# Designing a minibinder for a dinitrogenase iron-molybdenum cofactor biosynthesis protein

The target is a dinitrogenase iron-molybdenum cofactor biosynthesis protein from Bacillota.

Target sequence: MKIAIPVNENKPGTDICASFGRAPYYMLHDTESKQTEYLANAAAQSQGGAGLRAAQFIIDSGAEAVLTVRCGQNAANVLNAAGVKIYQTTFDKADENLAAFQEGKLNLLTDIHPGFHKHS

Starting binder: HEEEEEDEEEGGDEGRRRELIIFLEVLRHVLPRLRKRARERDSREDRKRIEKLRELYREVSRQLRRQ

This is the structural model for those sequences.
Amino acid sequence: MKIAIPVNENKPGTDICASFGRAPYYMLHDTESKQTEYLANAAAQSQGGAGLRAAQFIIDSGAEAVLTVRCGQNAANVLNAAGVKIYQTTFDKADENLAAFQEGKLNLLTDIHPGFHKHS
Amino acid sequence: HEEEEEDEEEGGDEGRRRELIIFLEVLRHVLPRLRKRARERDSREDRKRIEKLRELYREVSRQLRRQ
């Protein structure tokens, strides 16, 4: 499975970035191949909708989970609708959050799940 | 007001309108991808997600028309 994490730097040992949509990079880790790559965020400096564009980018990457400090409601609605689960980070280091996730120790970001099912 | 930093940088009607336009653009990109996946995998979960995405698209469209 592929896991995406917004990060400050494109190298091992990086801290996570608290900004989901304006992080300079996303760490993309594949648990099957054990490969990690860092993808530059082209939308980091866009004038609006950076979270939505980041959600699209993460979906296109094939990620099935995102580990983040927070996520805007609109971006979360898109991610959830595409089957990407959103987990709340508990550590500053991206690698520590990744390990905690693989051990089943991270919780879903619950405030974002039922956003639009009430709009019938 | 959302917690996303980009939403806080541009307030008012122009910022809201721009976000709604981007929202539709993203949904138009994602929806056919999910439809293809739902057919290929015969996935009940993906069919539910398609319905939620369609509802989301209609709601965003309505909000944009009010702008």

All structures and effects on binding described here are computed, not measured.

## The middle of the binder's first helix

What do the mutations R18A and F23L do to the starting binder? The candidate scores far below it. R18 only grazes target Q47, and alanine makes no steady contact. F23 rests against target L52, N74 and V78, whereas leucine keeps only L52 and the binder shifts. Losing the ring is the likelier cause, though the pairing prevents certainty.

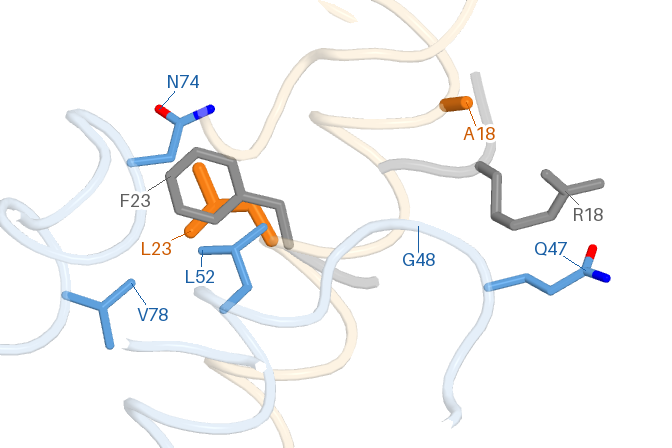
R18A and F23L near target Q47, L52, N74 and V78, with old side chains gray, new ones orange and target residues blue. Throughout, dashed lines are the polar contacts of just the one model drawn; the text counts only contacts that most of the models share.

What happens with V26N? The modelled interface deteriorates sharply. Valine nestles against target L52, Q56 and V78, but with asparagine the binder has no reliable placement. This largely hydrophobic patch probably offers a polar amide too few partners.

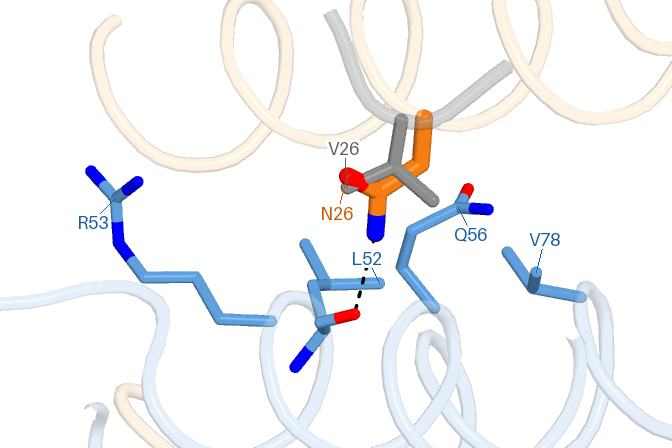
V26N beside target L52, R53, Q56 and V78.

## The binder's loop and the edge of the interface

How do E9M and K52R fare together? The score is about the same, so the starting binder remains the current lead. Loop position 9 has no steady target contact with either residue. On the second helix, arginine brushes target A81, which lysine does not steadily reach.

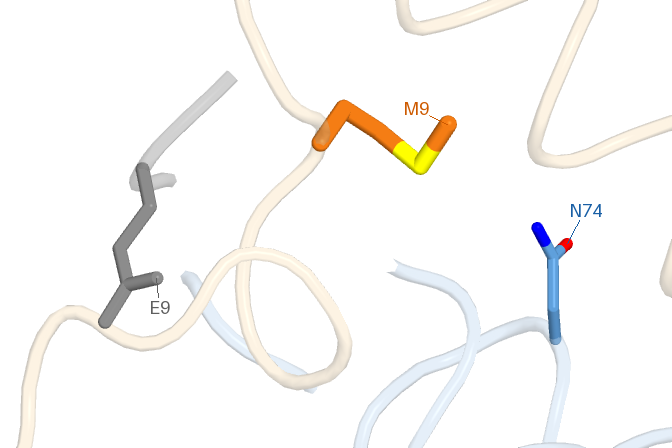
E9M near target N74, with the old binder laid onto the new pose.

What follows from R33E with V60M? Predicted binding is weaker. R33, on the first helix, forms a salt bridge with target D60 and a hydrogen bond to the backbone of target I59. Glutamate merely skims I59 and may be repelled by D60. Binder position 60 makes no steady contact either way, which points to the charge reversal without isolating it.

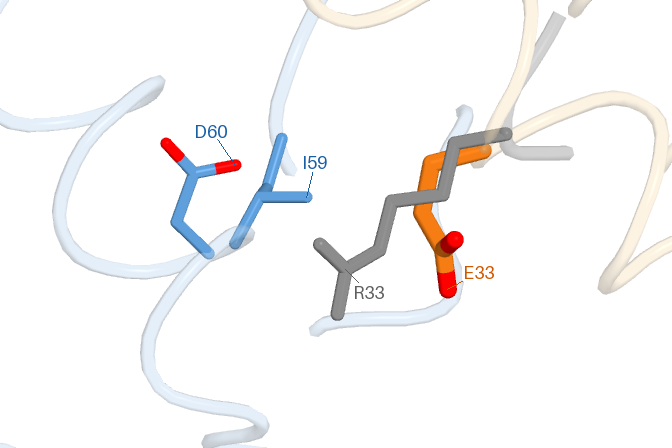
R33E beside target I59 and D60.

What about R37Y, late in the first helix? It underperforms in silico. Arginine hydrogen-bonds to the backbone of target A82, while tyrosine finds no steady contact. The rigid ring presumably cannot mimic arginine's flexible reach.

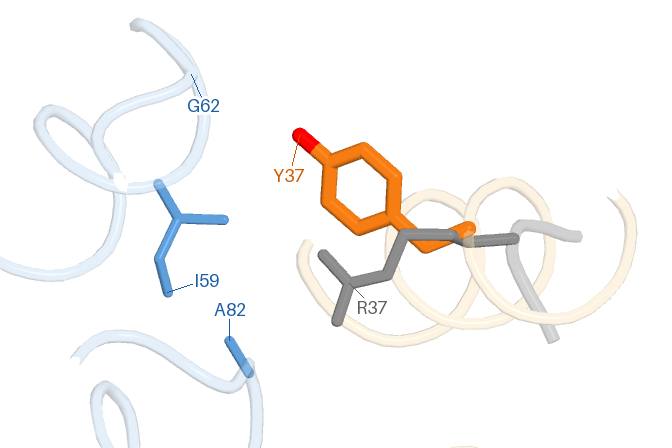
R37Y near target I59, G62 and A82.

## Along the first helix

How does V26E compare with the current lead? It scores far below. Valine's packing against target L52, Q56 and V78 gives way to an uncertain binding position, as with asparagine. Both results suggest that this spot tolerates polar groups poorly, charged or not.

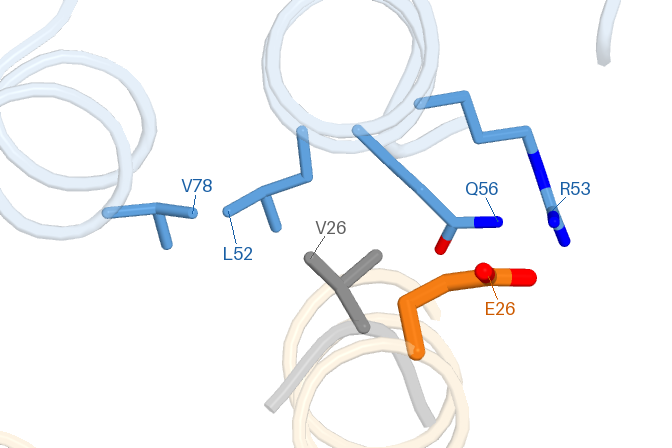
V26E near target L52, R53, Q56 and V78, with the variant laid onto the earlier design's pose.

What does H29N do alongside K52R? The predicted effect is roughly neutral, and neither is kept. H29 touches target Q56 and hydrogen-bonds to target D60; asparagine retains only Q56. Binder position 52 has no steady contact before or after, so the histidine's bond seems dispensable here.

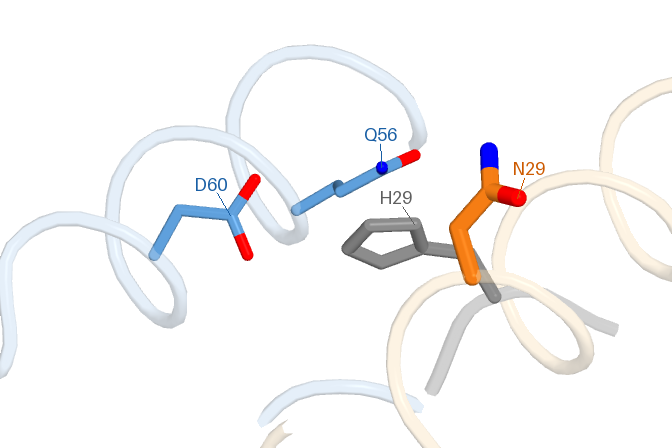
H29N beside target Q56 and D60.

What comes of L34F? The modelled interface improves greatly, and this candidate becomes the current lead. Leucine scarcely reaches target A81, whereas phenylalanine settles against target I59 and A82, probably filling an underused hydrophobic space. As the binder shifts, its R49 takes over from R37 in hydrogen-bonding to the A82 backbone.

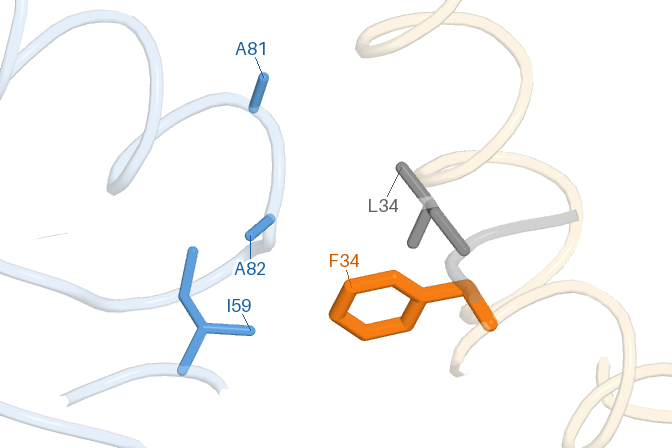
L34F among target I59, A81 and A82.

With F34 in place, what does R18E do? The score hardly moves, and R18 stays. A glancing contact with target Q47 disappears at little apparent cost. This supports the suspicion that F23L drove the first candidate's drop.

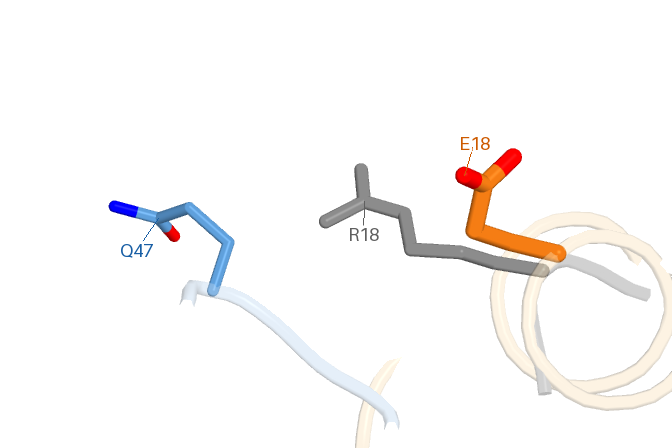
R18E near target Q47.

And F23W? Predicted binding is much weaker. Tryptophan keeps phenylalanine's contacts with target L52 and N74 but loses V78, and the binder moves. Both the smaller leucine and the larger tryptophan miss V78, suggesting a site closely matched to phenylalanine's shape.

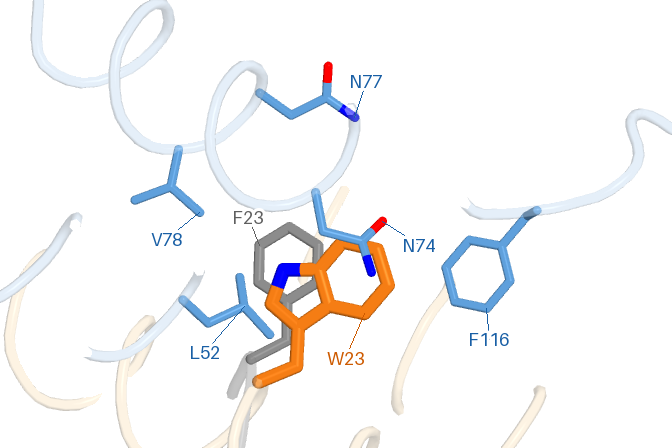
F23W among target L52, N74, N77, V78 and F116.

## Where both binder helices meet the target

What is the effect of V30L with K52R? The pair outperforms the current lead in silico, and both mutations are carried forward. Valine touches target Q56 and I59, leucine only I59. Lysine by now rests on target A81, and arginine adds a hydrogen bond to that residue's backbone. The bond may help, but neither mutation is tested alone, and earlier pairings with K52R were neutral.

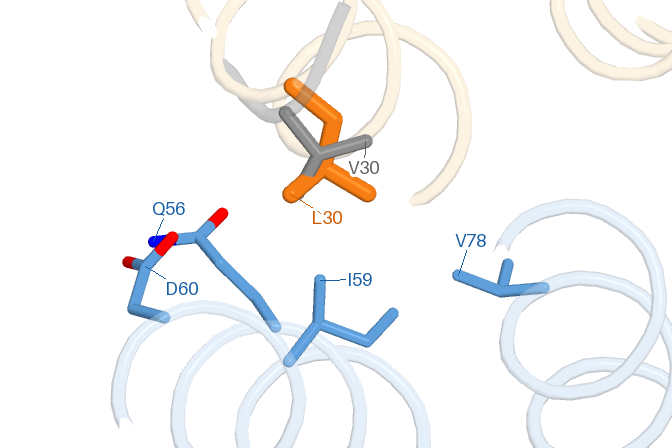
V30L near target Q56, I59, D60 and V78.

Where do I22Q and L30M take the design? The predicted effect is strongly negative. Isoleucine fits against target G49, L52 and R53, which polar glutamine only brushes. Methionine keeps target I59 and adds V78, while binder E19 slips off target L52. Looser packing at position 22 is a plausible cause, although methionine may contribute.

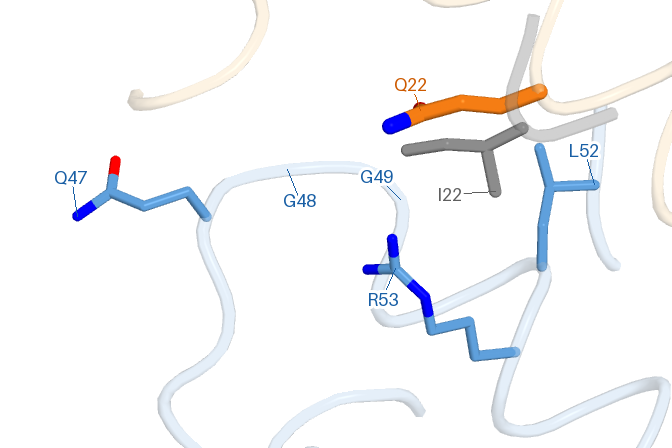
I22Q beside target Q47, G48, G49, L52 and R53.

How does the binder respond to E8S and L56D? It scores far below the current lead. Loop position 8 makes no steady contact either way. L56, on the second helix, covers target N77 and V78; aspartate instead hydrogen-bonds to target H117 in a shifted pose, and binder F23 loses N74 and V78. A charge on this hydrophobic face probably disrupts the fit.

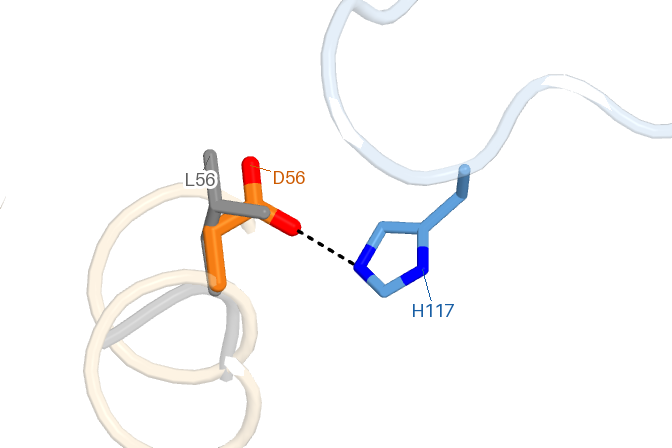
L56D near target H117, with the old binder laid onto the new pose.

What results from E25S with R52Y? The modelled interface deteriorates. E25 formed a salt bridge with target R53 in the starting binder, but has no steady contact in the current lead, and neither does serine. Tyrosine still leans on target A81 but lacks arginine's hydrogen bond to its backbone, which may explain the decline.

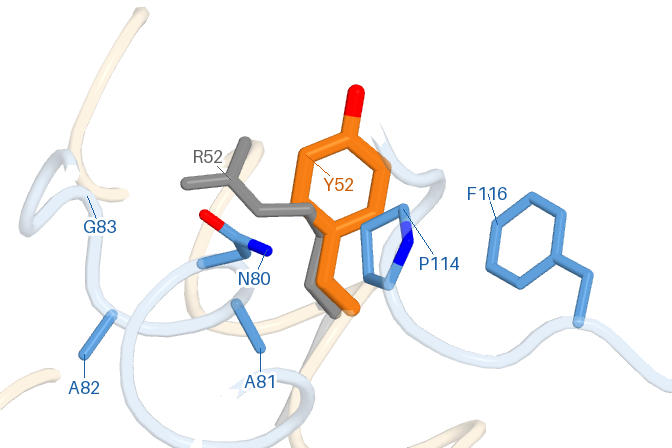
R52Y near target N80, A81, A82, G83, P114 and F116.

What about E8V with L56H? The candidate underperforms badly in silico. Position 8 again has no steady contact. Histidine keeps leucine's contact with target N77 but loses V78, and binder R52 leaves target A81. As with aspartate, a more polar residue seems a poor substitute for leucine, though both tests include a loop mutation.

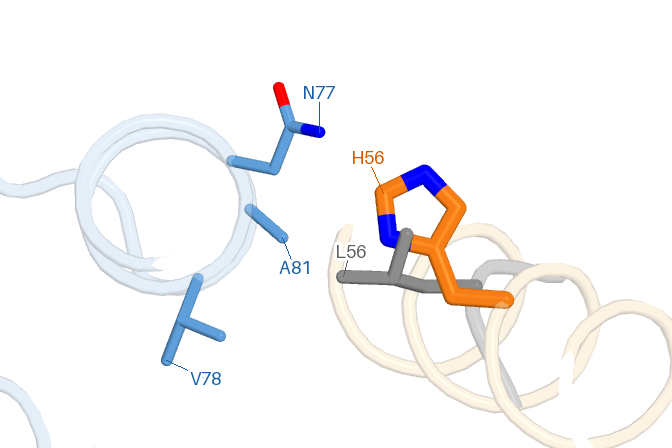
L56H beside target N77, V78 and A81.

What does E25S do alone? Predicted binding is essentially unchanged, and E25 stays. Neither side chain steadily engages the target from this first-helix position. R52Y is therefore the likely source of the loss when the two were combined.

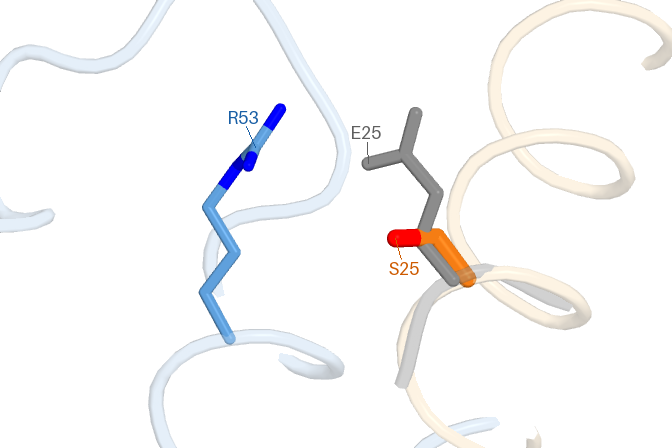
E25S near target R53.

## The whole interface

The best design carries V30L, L34F and K52R. It scores far above the starting binder, and its interface is predicted with confidence.

Final binder: HEEEEEDEEEGGDEGRRRELIIFLEVLRHLLPRFRKRARERDSREDRKRIERLRELYREVSRQLRRQ

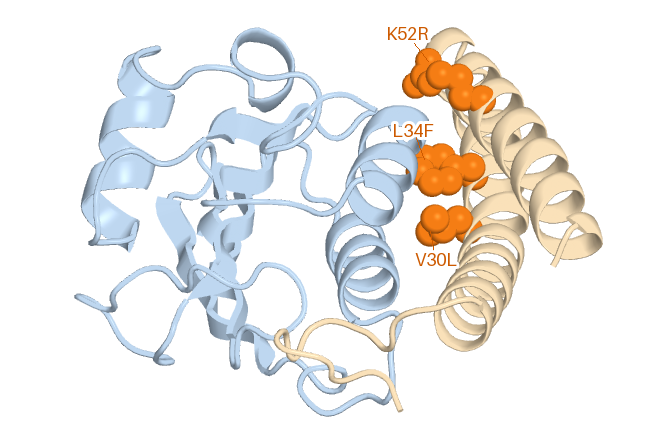
The final complex, with the target pale blue, the binder pale orange and side chains that differ from the start as orange spheres.

The predictions favor hydrophobic side chains across the target's helical face. Binder I22, F23 and V26 gather around target L52, with F23 and L56 covering target V78. Binder L30 and F34 meet target I59, and F34, which brings the largest computed gain, also reaches target A82.

At the rim, the models favor arginines that hydrogen-bond to the target backbone: binder R52 to A81 and R49 to A82. Arginine also appears preferable at binder positions 33 and 37, based on the starting design, though neither makes a steady contact in the final one. Binder positions 18, 25 and 29 look more tolerant.

The predictions argue against polar or charged residues at binder position 26, and probably at 22 and 56. They also disfavor resizing F23, putting tyrosine at binder position 37 or 52, and, less certainly, placing an acidic side chain opposite target D60.